Researcher: The target is a GyrI-like domain-containing protein from Tateyamaria, possibly just one domain of it.

Target sequence: MAEVVTLDALVLGGVRRRFPVVERLALIPSAFDALSVLQRRAGILVSGPETALYQIMGDDIEVTVGVPMDEMLPGFERFEIARARALWHRHRGPLAGLPQVYQMLHAEADAQGLTPTGIAREAYRIIAENDAHNVCDVYLDVE

Starting minibinder sequence: MKAKVTILRDNSPEAKEVAKKLADAFDPDSAEPVEVELEYNGKPVIFTVPVELDSNGKLFGYAQNRNGYVLAIIELED

In silico complex, binder last:
Amino acid sequence: MAEVVTLDALVLGGVRRRFPVVERLALIPSAFDALSVLQRRAGILVSGPETALYQIMGDDIEVTVGVPMDEMLPGFERFEIARARALWHRHRGPLAGLPQVYQMLHAEADAQGLTPTGIAREAYRIIAENDAHNVCDVYLDVE
Amino acid sequence: MKAKVTILRDNSPEAKEVAKKLADAFDPDSAEPVEVELEYNGKPVIFTVPVELDSNGKLFGYAQNRNGYVLAIIELED
């Protein structure tokens, strides 16, 4: 089940994009593609986990994708993510299961009387060719 | 049983050599994650190889560095 955890402050190096919510499935991959281009140019093979931070902004979604990074390499934008509380679930298996994870996290927030802030996070611990090996930490930020 | 190693995001000959070293070092019976030092992209890197159950309940290993980057998946073949 989901647990409330405290997330320490984090600095991501990466990219940020804003898309219409209704087009998010088609457009969000372009943010990950941009991050991939930056990492390839920088020669980074040892930074991880890749992290996505999503924030609903009315009819838009803001997507920040990056990796933990103390000193920004060329092309990486710095994003300081403040300490927060979140409901946490470690998802194992195919990423197609993530919508059900979010449904469960929102139900758990309601059950515990927690107020989601509108921020969600995904940390891709293991993304493998065999989806059974995938591990994604999912966080729903709460007040 | 023989270990099958899949290097993520790299199909180069260098990656295949790293895969052989990881397969040789993999110990699914170890109580502690095995530590492996490799040369990858011309640089020495240290990886640990924890063992876990996948979503189907099958045992697998993964090679990760100290920053959480996962280089490879290691599976036992029948």

Modeller: All structures and binding outcomes here come from computed predictions of the interface, not measurements.

Researcher: What happens with phenylalanine in place of the binder's Leu8 and glycine in place of Asn65?

Modeller: Predicted binding is greatly reduced, and no reliable complex emerges. In the starting design these loop residues both reach the target: Leu8 grazes Ile127 and Ala128, while Asn65 hydrogen-bonds to the Val46 backbone. Glycine cannot make that side-chain bond, and phenylalanine may be too bulky.

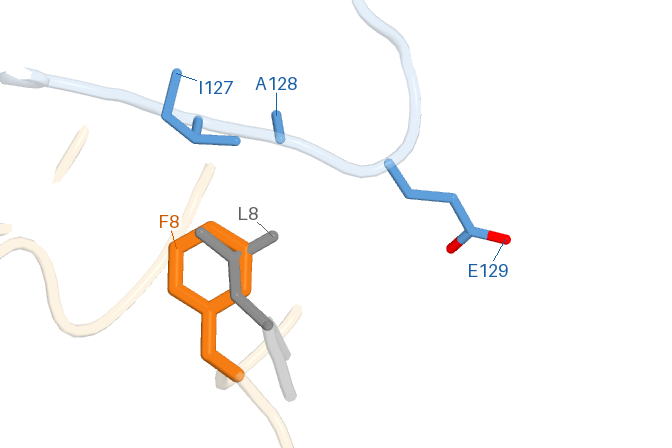
Phenylalanine in place of Leu8 near target Ile127, Ala128 and Glu129, with the old side chain gray, the new one orange and target residues blue. The close-ups each come from a single predicted structure, whose polar contacts are dashed; the discussion ignores those that don't recur across predictions.

Researcher: And glutamine in place of Asn41, with serine in place of Asn67?

Modeller: Predicted affinity is higher, making this the current lead. Both loop positions touch the target only lightly: 41 moves from Leu45 to Ile44 and Val46, and 67 keeps just Gly48. The binder's Tyr69 also shifts from target Leu45 to Ile44. These small rearrangements don't clearly explain the gain.

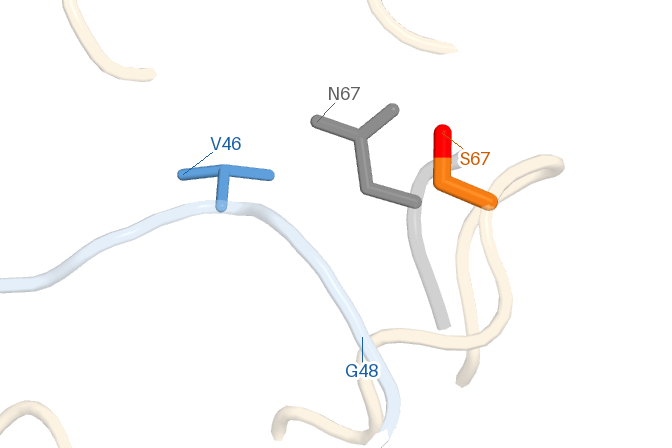
Serine in place of Asn67, with target Val46 and Gly48.

Researcher: What about glutamate in place of Asn56 and alanine in place of Ile73?

Modeller: The pair is expected to hurt badly, leaving the binder's placement uncertain. In the lead, loop residue Asn56 only brushes target Ala132, but Ile73, on a strand, rests against target His133. Alanine may be too short to cover that ring.

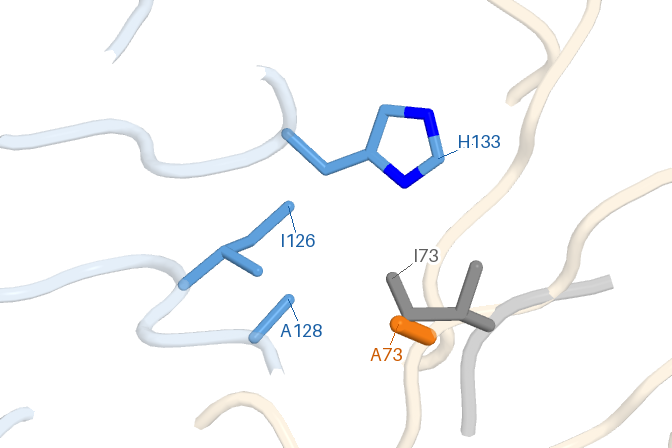
Alanine in place of Ile73, with target Ile126, Ala128 and His133.

Researcher: Suppose the binder has asparagine in place of Asp54 and glutamine in place of Tyr69.

Modeller: Predicted affinity is far lower, with no dependable binding position. The lead's Asp54 lies on a strand against target Ala132 and His133, and its Tyr69 covers target Ile44 and Val46. A charge and an aromatic ring go together, so neither loss can be singled out.

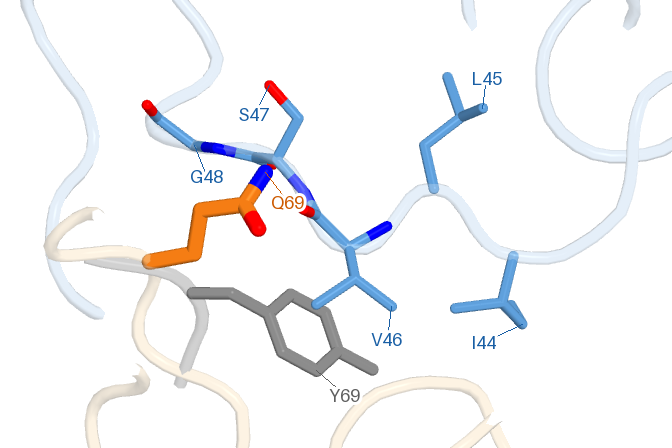
Glutamine in place of Tyr69, overlaid on the lead's pose, with target Ile44 through Gly48.

Researcher: How about methionine in place of Leu8, phenylalanine in place of both Asn65 and Tyr69, and proline in place of Val70?

Modeller: That set is predicted to be very harmful, and the complex becomes unreliable. All are loop residues. Leu8 and Tyr69 nestle against the target, while Asn65 now just skims its Val46 and Val70 its Arg125 and Ile126. Proline might distort the loop, though the other mutations could matter as much.

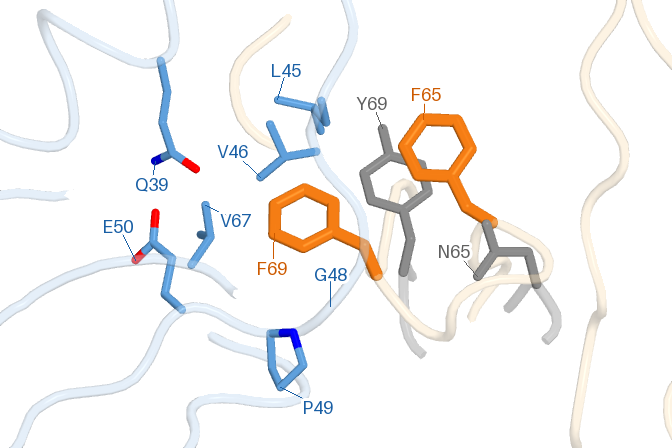
Phenylalanine in place of Tyr69 and Asn65, with target Leu45, Val46, Gly48 and Pro49.

Researcher: What does lysine in place of Ala3 do, together with glycine in place of Tyr69?

Modeller: Predicted binding is improved, and both join the current lead. Position 3, on the first strand, has no lasting target contact either way. Gly69 trades the ring's packing for a backbone-to-backbone hydrogen bond with target Ser47, plausibly because glycine lets the loop approach closely.

Elsewhere, the binder's Asp10 settles against target Leu45, and Glu52 gains a salt bridge to Arg90 and contact with Val135. Binder Asp54 leaves His133, and Ser55 loses one hydrogen bond to Ala132.

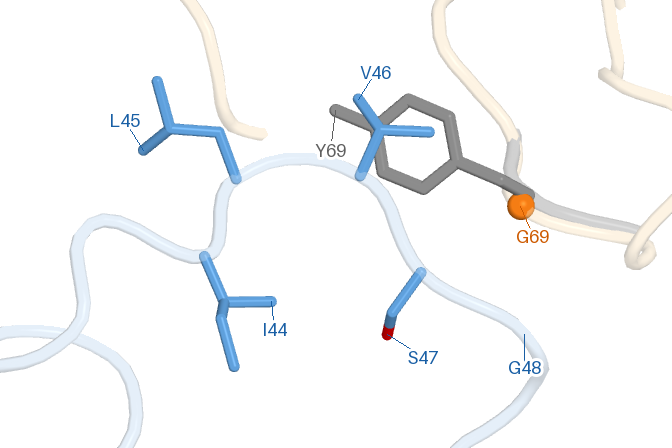
Glycine in place of Tyr69, with target Ile44 through Gly48.

Researcher: And lysine in place of Arg9, with leucine in place of Asn65?

Modeller: Predicted binding is essentially unchanged, so the lead stays. Loop position 9 exchanges contact with target Leu45 for a salt bridge to Glu50. Leu65 sits more fully against target Val46, and binder Leu53 gains packing with target Arg92. New contacts don't always add up to a predicted gain.

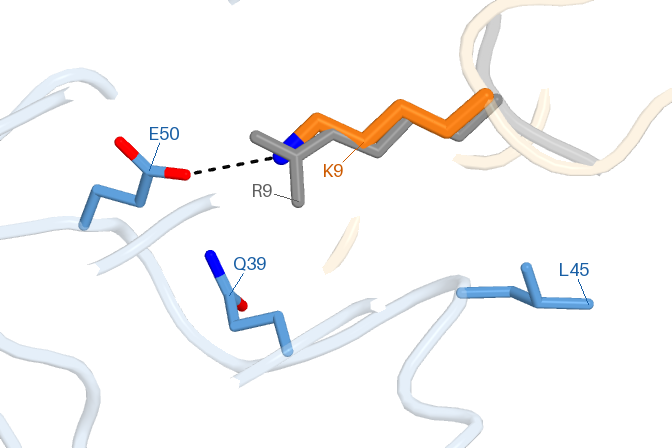
Lysine in place of Arg9, with target Gln39, Leu45 and Glu50.

Researcher: What about alanine in place of Glu52 and methionine in place of Ile73?

Modeller: Predicted affinity drops sharply, and the docking is uncertain. From its strand, the lead's Glu52 pairs with target Arg90 and Arg92 and lies against Val135. Alanine cannot form those salt bridges, a likely cost, although flexible methionine may also suit target His133 less well than isoleucine.

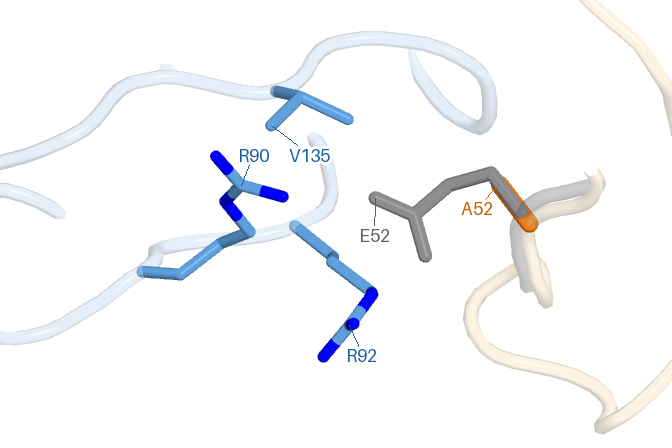
Alanine in place of Glu52, overlaid on the lead's pose, with target Arg90, Arg92 and Val135.

Researcher: Consider tryptophan in place of Tyr62 and isoleucine in place of Leu71.

Modeller: These strand mutations are expected to hurt severely, giving no trustworthy complex. Tyr62 normally leans on target Ile126, and Leu71 grazes target Val46. A larger ring or a branch nearer the backbone could upset the fit despite the similar chemistry.

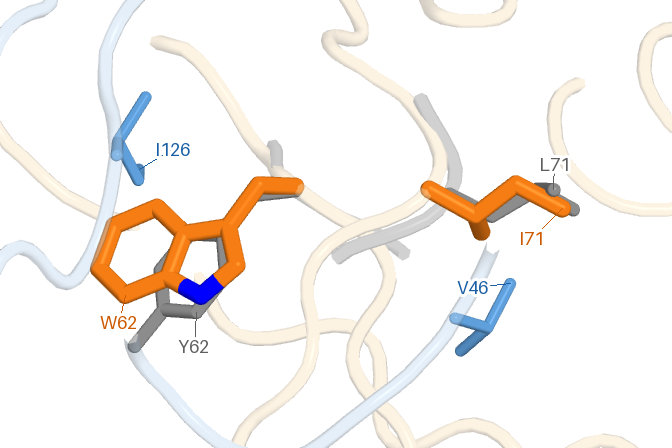
Tryptophan in place of Tyr62 and isoleucine in place of Leu71, with target Val46 and Ile126.

Researcher: How does asparagine in place of Arg9 fare, with aspartate in place of Glu75?

Modeller: Predicted binding is reduced. The shorter Asn9 loses target Leu45, while Asp75, on the last strand, hydrogen-bonds to target His133 instead of lying against it. Binder residues 54, 71 and 73 gain packing, but Glu52 loses target Arg90 and Val135, and Leu53 its backbone bond to Arg92. The losses seem to outweigh the gains.

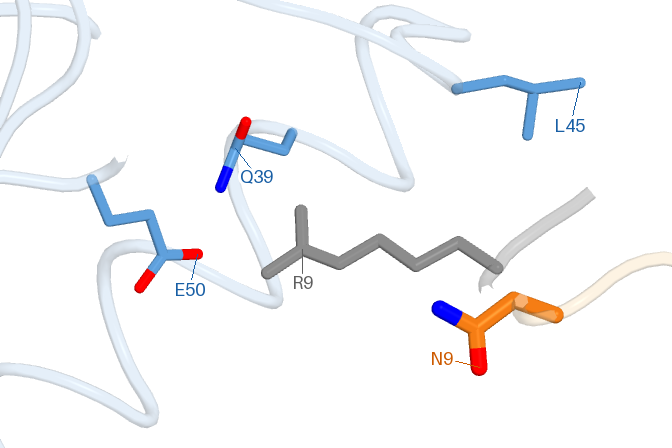
Asparagine in place of Arg9, with target Gln39, Leu45 and Glu50.

Researcher: And lysine in place of both Arg9 and Asn11?

Modeller: This is predicted to be helpful and becomes the current lead. Lys9 lies against target Leu45 as arginine does, and loop position 11 has no persistent contact before or after. The contacts don't explain the gain, and Lys9's earlier pairing with Leu65 is neutral.

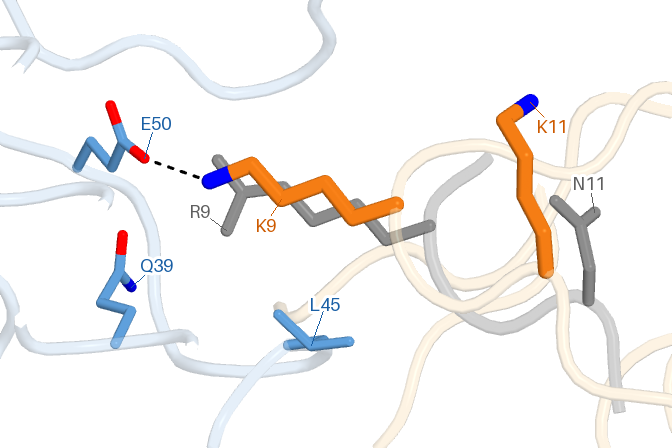
Lysine in place of Arg9 and Asn11, with target Gln39, Leu45 and Glu50.

Researcher: What about serine in place of Thr6 and arginine in place of Glu75?

Modeller: Predicted affinity is much lower, without a credible bound arrangement. Thr6, on the first strand, makes no regular target contact, whereas Glu75 rests against target His133. That makes the longer, oppositely charged arginine the likelier cause.

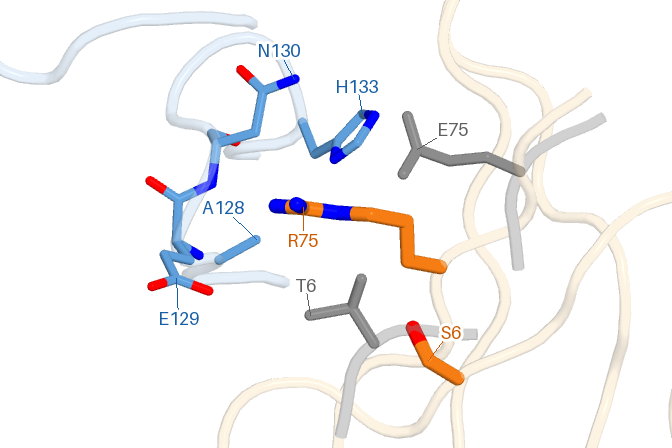
Arginine in place of Glu75 and serine in place of Thr6, overlaid on the lead's pose, with target Ala128, Glu129, Asn130 and His133.

Researcher: Suppose we have serine in place of Val70 and aspartate in place of Ile73.

Modeller: Predicted binding is heavily reduced, and the binder's position is unresolved. Val70 lightly touches target Val46, Ser47, Arg125 and Ile126, and Ile73 covers target His133. Both nonpolar side chains turn polar, and burying aspartate's charge could be especially costly.

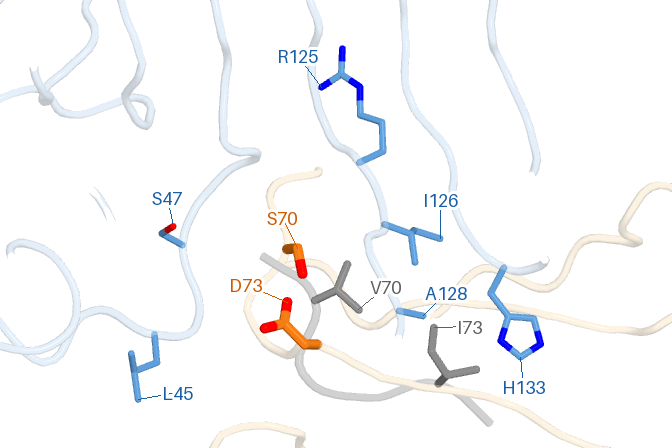
Serine in place of Val70 and aspartate in place of Ile73, overlaid on the lead's pose, with target Ser47, Arg125, Ile126 and His133.

Researcher: And isoleucine in place of Lys9, with leucine in place of Gly68?

Modeller: They are expected to hurt a great deal. Ile9 only brushes target Leu45, and binder Asp10 loses it. Position 68 moves from skimming target Ser47 through Pro49 and Arg125 to skimming Leu45 and Val46. Neighbouring Gly69 loses its bond to Ser47, suggesting that the added side chain displaces the loop.

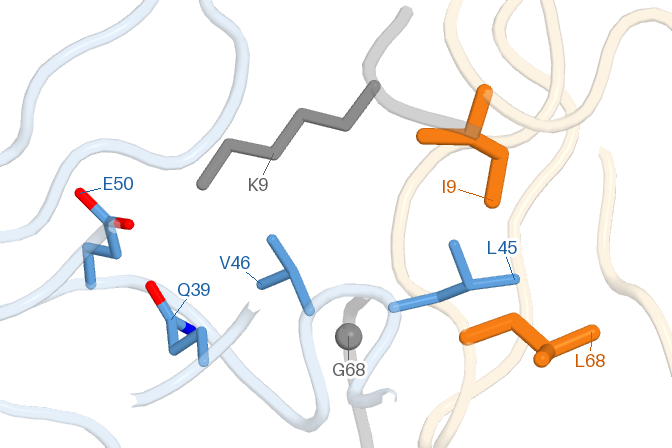
Isoleucine in place of Lys9 and leucine in place of Gly68, with target Gln39, Leu45, Val46 and Glu50.

Researcher: What about leucine in place of both Ile7 and Asn65, glutamate in place of Lys20, and proline in place of Arg66?

Modeller: Predicted binding is improved, so all four enter the current lead. Leu65 turns a glancing touch on target Val46 into nonpolar packing. Strand position 7, helix position 20 and loop position 66 have no sustained target contact, though proline might stiffen the loop. Leu65 also appears in the neutral variant, so it can't take sole credit.

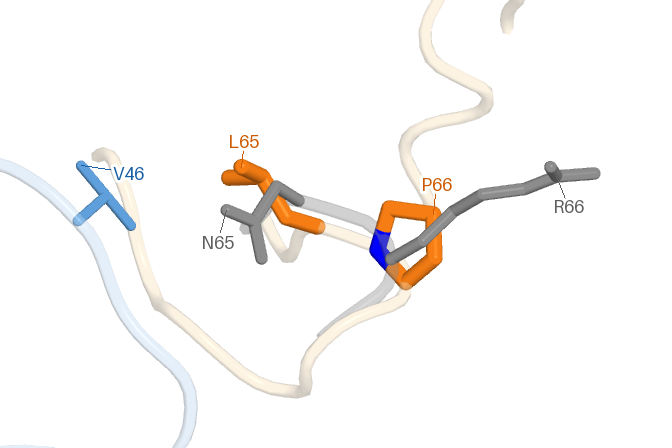
Leucine in place of Asn65 and proline in place of Arg66, with target Val46.

Researcher: How about glutamate in place of Lys9, methionine in place of Leu53, tryptophan in place of Asp54 and aspartate in place of Val70?

Modeller: This combination is predicted to be very harmful, with no convincing complex. The lead's Lys9 hydrogen-bonds to the target's Ile44 backbone and lies against Leu45, Leu53 makes a backbone bond with Arg92, and Asp54 meets Ala132. Charge reversal at 9, bulk at 54 or a new charge near target Val46 and Ile126 at 70 could each interfere.

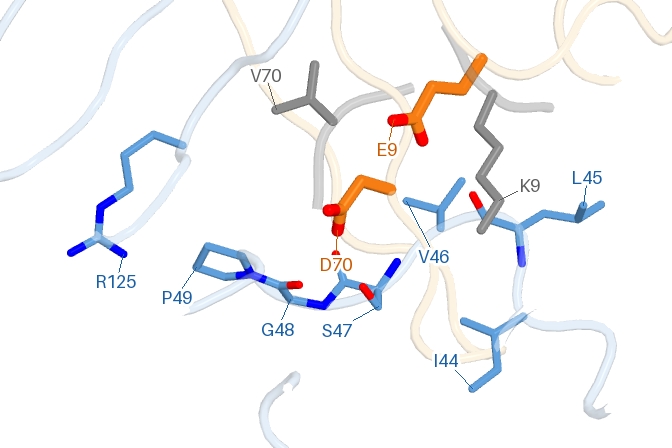
Glutamate in place of Lys9 and aspartate in place of Val70, overlaid on the lead's pose, with target Ile44 through Pro49 and Arg125.

Researcher: And threonine in place of Phe60, with glutamine in place of Gly68?

Modeller: Predicted affinity falls a long way. On its strand, Phe60 spans target Ile126 and His133, but threonine only just reaches His133. Gln68 leaves target Ser47 through Pro49 and grazes Arg125. Binder Glu52 loses Val135 and Asp54 loses Ala132. New hydrogen bonds from Lys9 to target Gln39 and Ser55 to target Ala132 apparently cannot compensate.

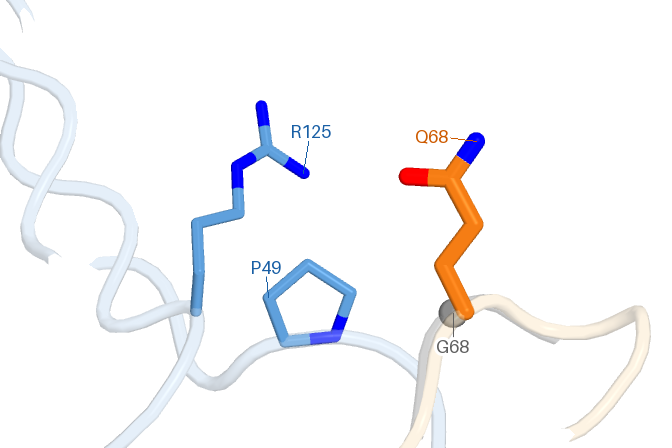
Glutamine in place of Gly68, with target Pro49 and Arg125.

Researcher: What happens with leucine in place of Lys9, Asp10 and Glu75, plus arginine in place of Glu52?

Modeller: Predicted binding is drastically reduced, and no placement is reliable. Arg52 would put positive charge beside target Arg92, where glutamate forms a salt bridge. Leu9 cannot supply lysine's hydrogen bond to target Ile44, and the residues at 10 and 75, against target Leu45 and His133, change too, so the blame can't be divided.

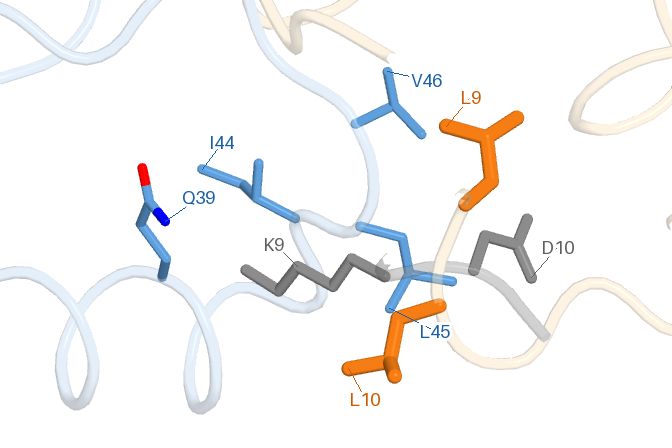
Leucine in place of Lys9 and Asp10, overlaid on the lead's pose, with target Gln39, Ile44, Leu45 and Val46.

Researcher: And glutamate in place of Asp10, with leucine in place of Val70?

Modeller: The pair is expected to hurt greatly. Leu70 makes fuller contact with target Ile126, but Glu10 only skims Leu45 and Val46, and binder Lys9 loses its bond to target Ile44. Even slightly longer side chains may push these loops out of position.

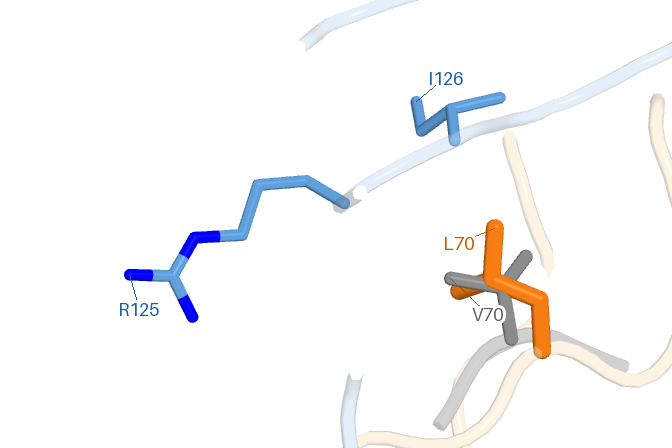
Leucine in place of Val70, with target Arg125 and Ile126.

Researcher: Which design is best overall, and what does this target want?

Modeller: The best is the lead carrying Lys3, Leu7, Lys9, Lys11, Glu20, Gln41, Leu65, Pro66, Ser67 and Gly69. Its predicted binding is far better than the starting design's, and its interface is modelled with confidence.

Final sequence: MKKKVTLLKDKSPEAKEVAEKLADAFDPDSAEPVEVELEYQGKPVIFTVPVELDSNGKLFGYAQLPSGGVLAIIELED

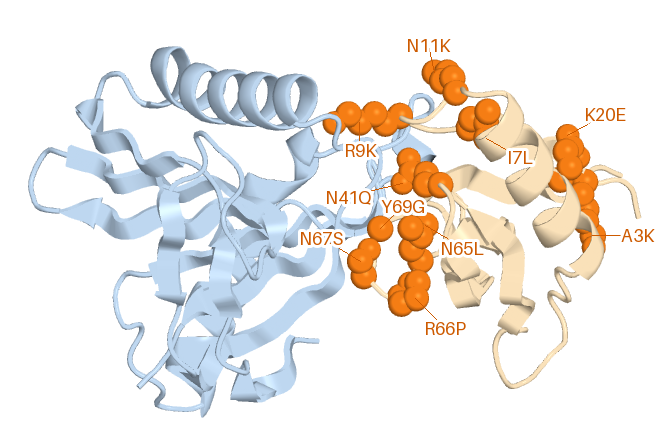
The final complex, with the target pale blue, the binder pale orange and side chains that differ from the start as orange spheres.

Along the target's loop from Ile44 to Ser47, the predictions favor a close fit: binder Lys9 bonding to Ile44 and joining Asp10 against Leu45, nonpolar Leu65 on Val46, and glycines at 68 and 69, the latter bonding to Ser47.

Across target Ile126, Ala128 and His133, they favor nonpolar and aromatic cover from binder Leu8, Phe60, Tyr62 and Ile73, with Glu75 alongside. Target Arg92 suits an acidic partner at binder position 52 and a backbone bond from Leu53, while Asp54 and Ser55 meet target Ala132.

Because every mutation comes with others, the warnings are inferences. The predictions argue against removing the negative charge at 52, reversing the charge at 9 or 75, shrinking Phe60, replacing Ile73 or Val70, and adding a side chain at 68.